# Fitting a nanobody to a Brochothrix SLAP domain-containing protein

How do you grip a surface where greasy rings, charged side chains and exposed backbone lie side by side? This site on a SLAP domain-containing protein from Brochothrix poses that problem: a binder must cover nonpolar atoms without stranding polar ones away from water. All structures here are computer models, and every outcome is a prediction drawn from them rather than a measurement.

Target sequence: MDWMDYPDTLSADELLEQLNQANIKDFKGYLLFNAYHFQAKLVSIYHALQASDTIVLDLYNPNTDTGEDLLIAMTIDGDYIIEQNKTTLVVPVSLEAVQVERYPYPAVVFLKAYTAKKITSTILADV

Starting nanobody: EVQLQASGGGLVQPGGSLRLSCAASGITVSLAIMSWYRQAPGKQREVVATIFRDGSTYYQDSVEGRFTISRDMAKNTVYLQMNSLKPEDTAVYFCNANSGPTPEGEYWGQGTQVTVSS

Numbering is sequential along each chain, not by an antibody scheme. Each step mutates the parent sequence, the best design so far, and a mutation carries forward only where stated.

## 1. Y58H

The binder's Y58, in CDR2, lies against target Y105, P106 and V109, so what happens with histidine there?

Predicted affinity is far lower, and no reliable binding arrangement emerges. A smaller, more polar ring probably covers this nonpolar patch poorly.

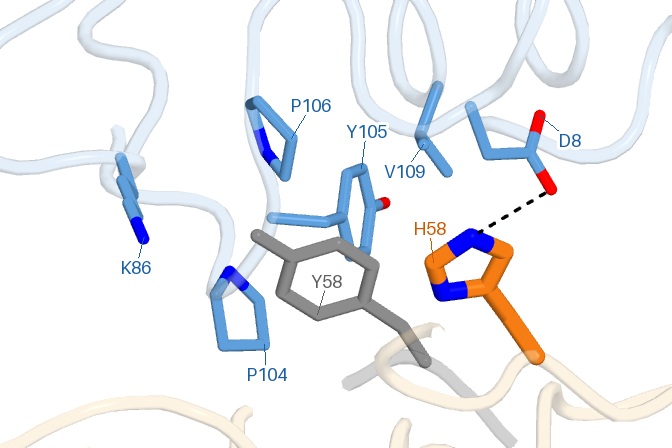
Y58H near target Y105, P106 and V109, with the old side chain gray, the new one orange and target residues blue. Only one of the repeated predictions is pictured each time, with dashes for its possible hydrogen bonds; the text counts only contacts that most of the models share.

## 2. Y58W

How does tryptophan fare in place of the same tyrosine?

It is predicted to bind far better and joins the parent sequence. W58 contacts target D8, Y105 and P106 and hydrogen-bonds to the D8 backbone, while the backbones of binder R45 and V47 gain hydrogen bonds to target N85. The indole likely helps by combining a broad face with a hydrogen-bond donor.

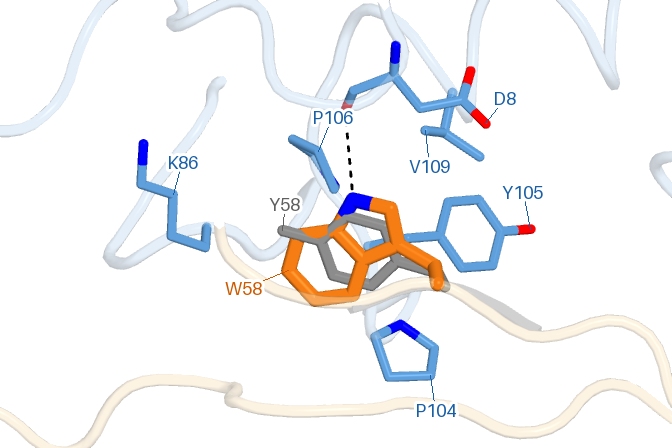
Y58W near target D8, Y105 and P106.

## 3. N98Q

N98 in CDR3 only grazes target R102 and P104, so what does glutamine's extra methylene do?

The calculation favors it, and the mutation is kept. Q98 hydrogen-bonds to the target's R102 backbone and rests on P104. Its longer reach apparently outweighs the loss of contacts from binder R45, E46 and V47 to target N85.

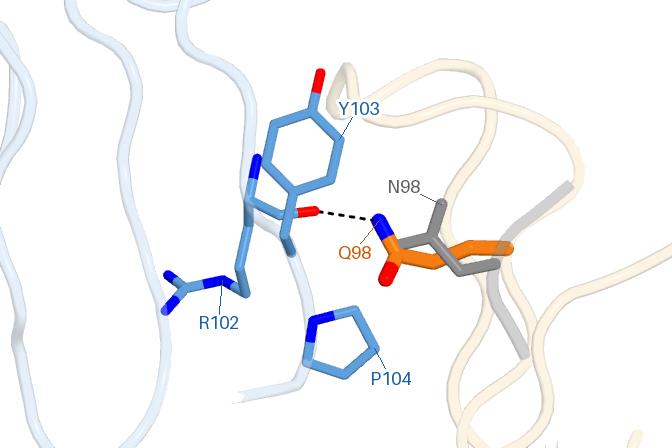
N98Q beside target R102, Y103 and P104.

## 4. S35D

What if S35 in CDR1, which brushes target P104, becomes aspartate?

The mutation is predicted to be strongly deleterious, and the complex cannot be modeled with confidence. Burying a charge beside proline is probably costly.

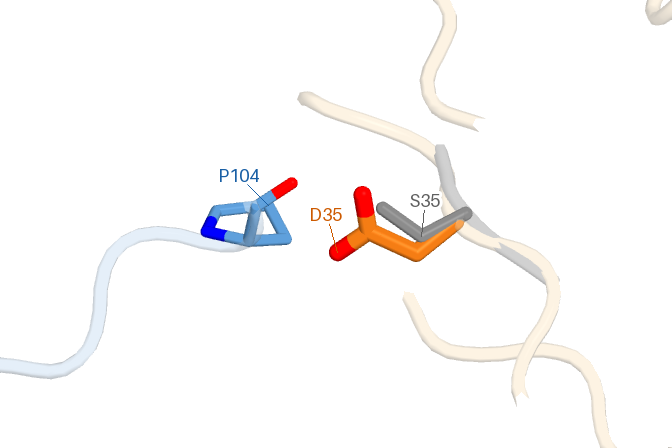
S35D overlaid on the parent's pose, beside target P104.

## 5. F52Y

F52 in CDR2 sits against target Y105, so what follows from adding a hydroxyl to make tyrosine?

This variant is predicted to bind far worse, with no dependable placement on the target. The hydroxyl may lack room or a polar partner.

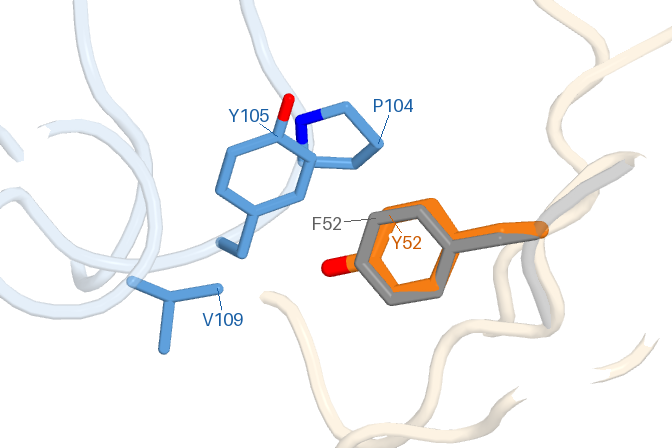
F52Y overlaid on the parent's pose, near target P104, Y105 and V109.

## 6. S35N

How does uncharged asparagine compare with binder S35 at the edge of target P104?

It is strongly disfavored by the calculation, and the binding geometry is uncertain. Charge alone therefore seems unlikely to explain step 4; size or shape may matter too.

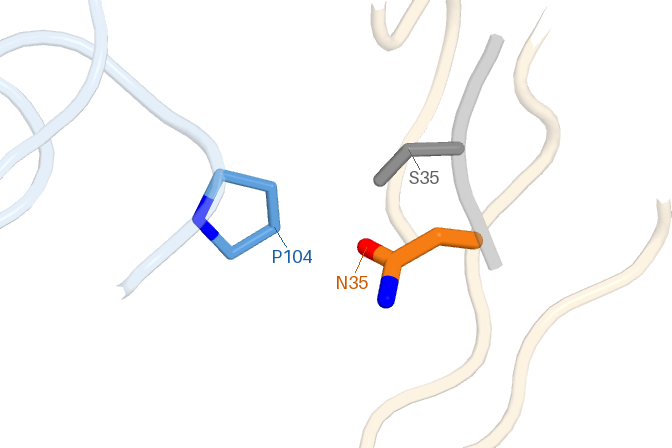
S35N beside target P104.

## 7. F52M

What if flexible methionine replaces the binder's F52 ring against target Y105?

Predicted affinity is higher, and M52 enters the parent sequence. It keeps the Y105 contact. Binder D54 gains a salt bridge to target K118, binder T50 settles against target P104, and binder R45 regains its bond to target N85. Framework residues Y37, Q44 and Q60 lose interactions. A pliable chain may let CDR2 seat more comfortably than either ring does.

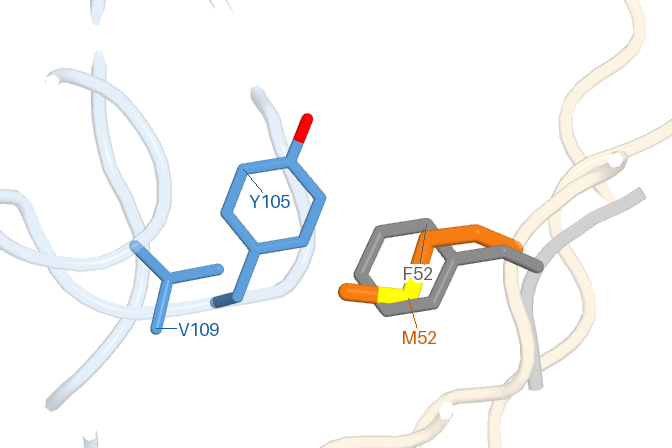
F52M near target Y105 and V109.

## 8. S35G

Binder S35 only skims target P104, so what happens when glycine removes its side chain?

The design is predicted to bind worse. G35 makes no lasting target contact, and may leave a cavity or loosen the backbone.

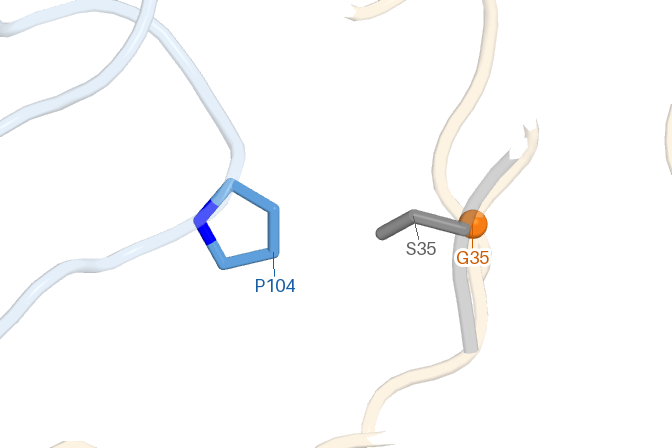
S35G beside target P104.

## 9. T102D

T102 in CDR3 leans on target Q99; how does aspartate do there?

The calculation disfavors it. D102 gives up that contact and only brushes target V100 and E101, whose negative charge may repel it.

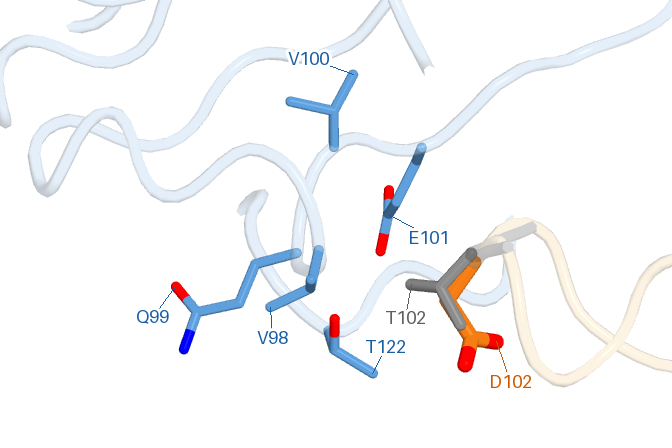
T102D near target Q99, V100 and E101.

## 10. D54T

What happens when threonine replaces D54, the CDR2 residue paired with target K118?

Predicted affinity is much lower. T54 has no persistent target contact, the nanobody shifts, and binder T102 leaves target Q99. The salt bridge probably helps hold the binder's orientation.

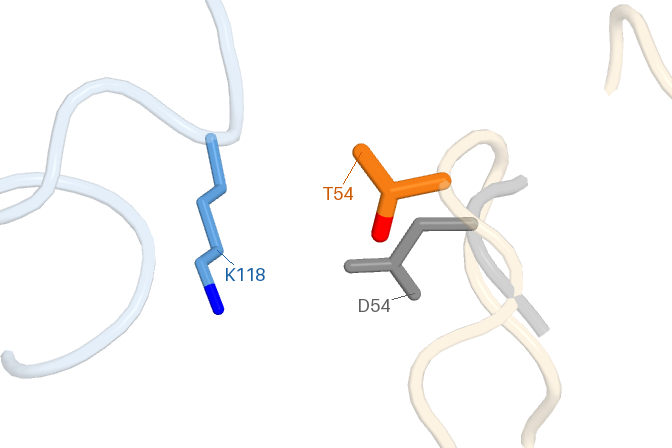
D54T near target K118.

## 11. D54R

And if arginine takes the place of binder D54 opposite target K118?

The change is predicted to be highly deleterious, yielding no trustworthy complex. It likely turns an attraction into repulsion between positive charges.

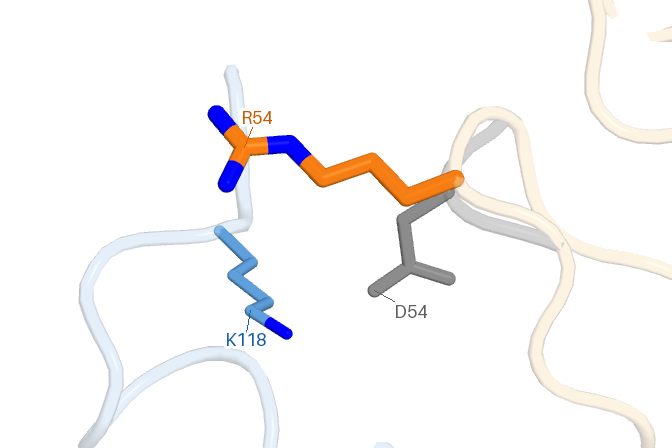
D54R overlaid on the parent's pose, near target K118.

## 12. T50N

T50 in CDR2 both presses on target P104 and hydrogen-bonds to its backbone, so how does asparagine compare?

It is predicted to bind worse. The hydrogen bond survives, but neither N50 nor binder Q98 packs against P104, and binder R45 loses its bond to target N85. Threonine's methyl group seems to supply a fit that the amide cannot.

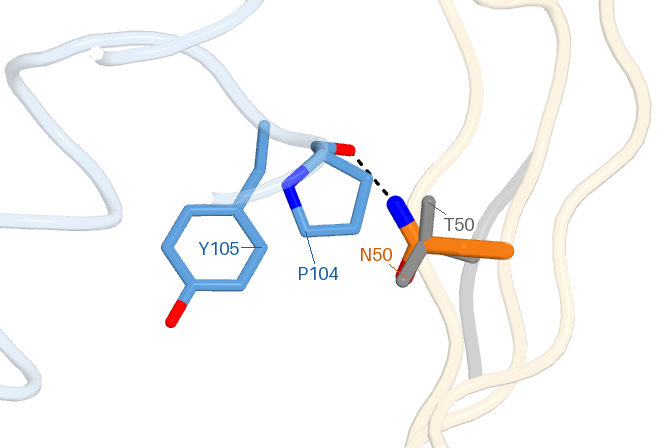
T50N beside target P104 and Y105.

## 13. P103L

What does leucine do in place of P103, which touches target V98 from CDR3?

Predicted affinity is lower. Yet L103 contacts target I55 and R102 and makes a backbone hydrogen bond with V100. Binder E106 gains a salt bridge to target R102, and binder Q44 replaces R45 in bonding to target N85. These contacts do not explain the result; proline's rigidity may matter.

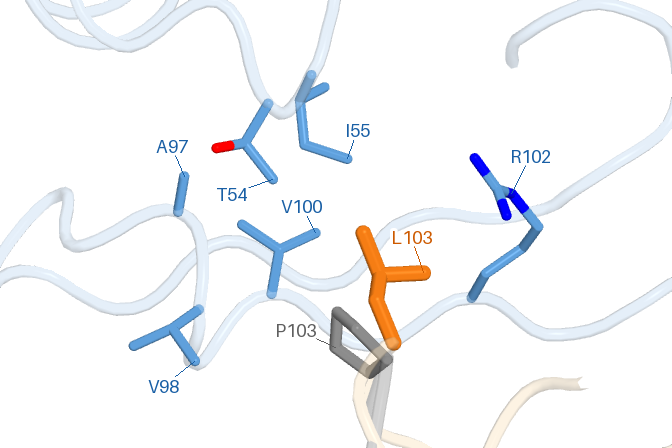
P103L near target I55, V98, V100 and R102.

## 14. S35I

How does nonpolar isoleucine fare where binder S35 lightly meets target P104?

The calculation strongly disfavors it. I35 does pack against P104, so contact alone is not enough. Its bulk may crowd neighboring residues.

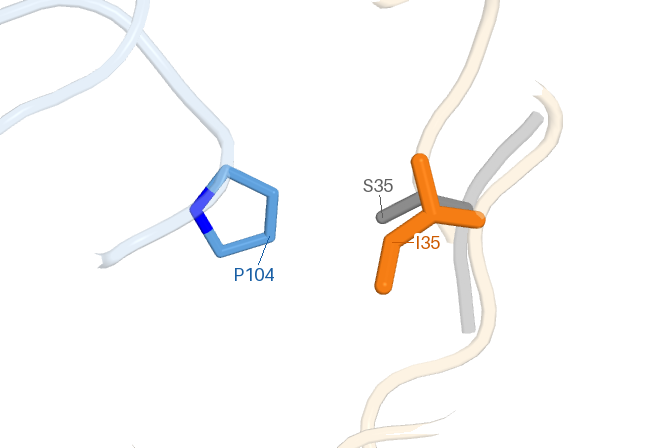
S35I beside target P104.

## 15. Y59F

Y59 in CDR2 just reaches target T9, so what happens when phenylalanine removes its hydroxyl?

The mutation is predicted to be neutral and is not kept. F59 has no stable target contact, suggesting that the original touch contributes little.

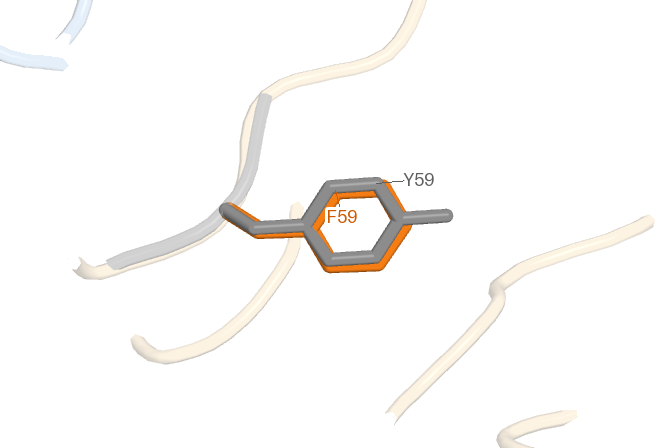
Y59F, with no target residue close enough to draw.

## 16. S35D

With M52 now in the parent sequence, what does aspartate do in place of binder S35, still grazing target P104?

Predicted affinity is again far lower, with no convincing bound arrangement. The apparent mismatch of size and polarity persists in this background.

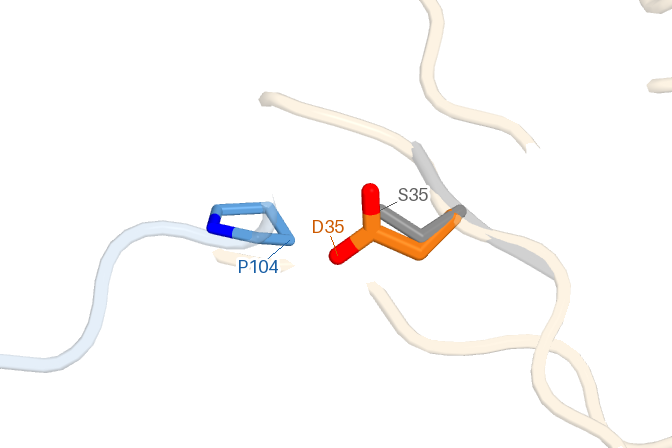
S35D overlaid on the parent's pose, next to target P104.

## 17. S35T

What if binder S35, at the fringe of target P104, gains a methyl group to become threonine?

Predicted affinity is about unchanged, so serine stays. T35 packs against P104 while binder Q98 stops doing so, perhaps an even trade. A small hydroxyl-bearing side chain appears to suit this position.

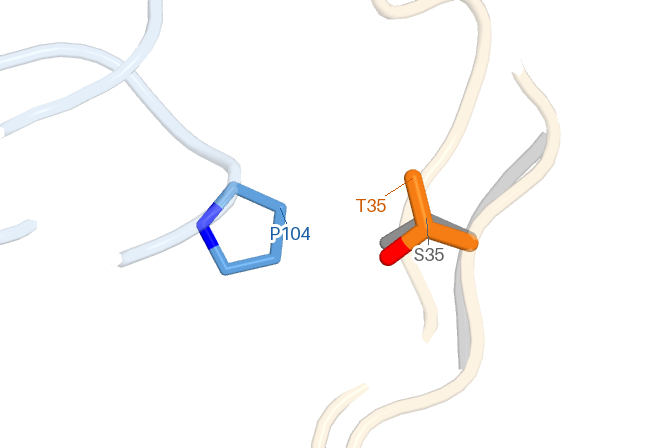
S35T beside target P104.

## 18. L31R

L31 in CDR1 makes no sustained target contact; what does arginine change?

The swap is predicted to be neutral and is not carried forward. R31 also stays clear of the target, probably leaving its charge in water.

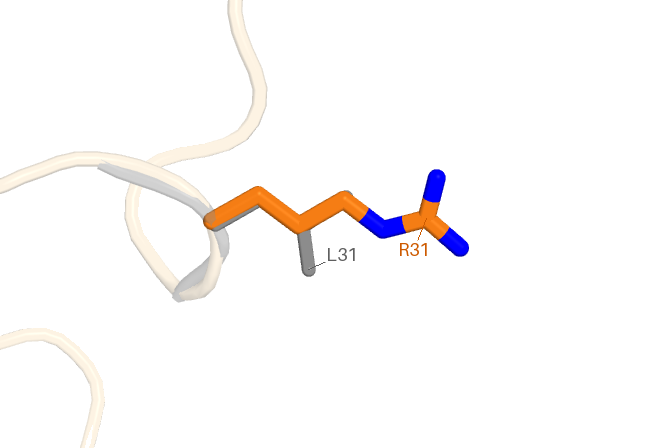
L31R, with no target residue near enough to show.

## What this target wants from a binder

The best design carries Y58W, N98Q and F52M. It is predicted to bind far better than the starting nanobody, and its interface is modeled with confidence.

Final sequence: EVQLQASGGGLVQPGGSLRLSCAASGITVSLAIMSWYRQAPGKQREVVATIMRDGSTWYQDSVEGRFTISRDMAKNTVYLQMNSLKPEDTAVYFCNAQSGPTPEGEYWGQGTQVTVSS

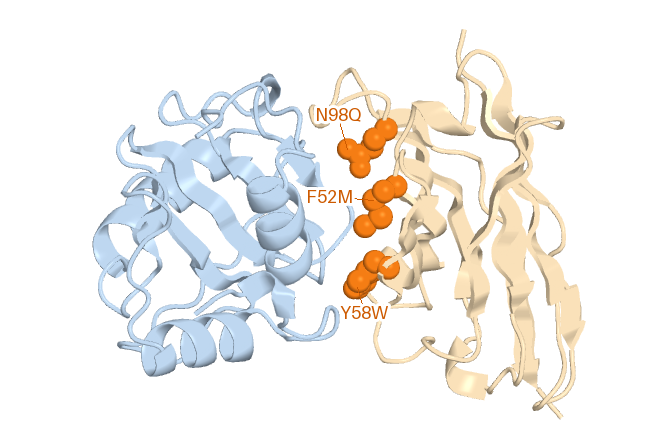
The final complex, with the target pale blue, the binder pale orange and the mutated side chains as orange spheres.

The predictions favor close nonpolar cover of target P104, Y105 and P106. Binder I33, V47, T50 and Q98 surround P104, flexible M52 meets Y105, and broad W58 spans Y105 and P106. Hydrogen bonds to the target's backbone accompany this packing, from threonine at 50, tryptophan at 58 and glutamine at 98.

Around that core, the calculations prefer aspartate at binder position 54 facing target K118, serine or threonine at 35, and the original T102 and P103 in CDR3. Binder positions 31 and 59 tolerate the mutations tried.

They disfavor histidine at 58, tyrosine at 52, asparagine at 50, loss of the negative charge at 54, aspartate at 102 and leucine at 103. At 35, they argue against glycine, aspartate, asparagine and isoleucine. Added contacts alone do not ensure higher predicted affinity: the side chain's size, polarity and flexibility must also suit its place.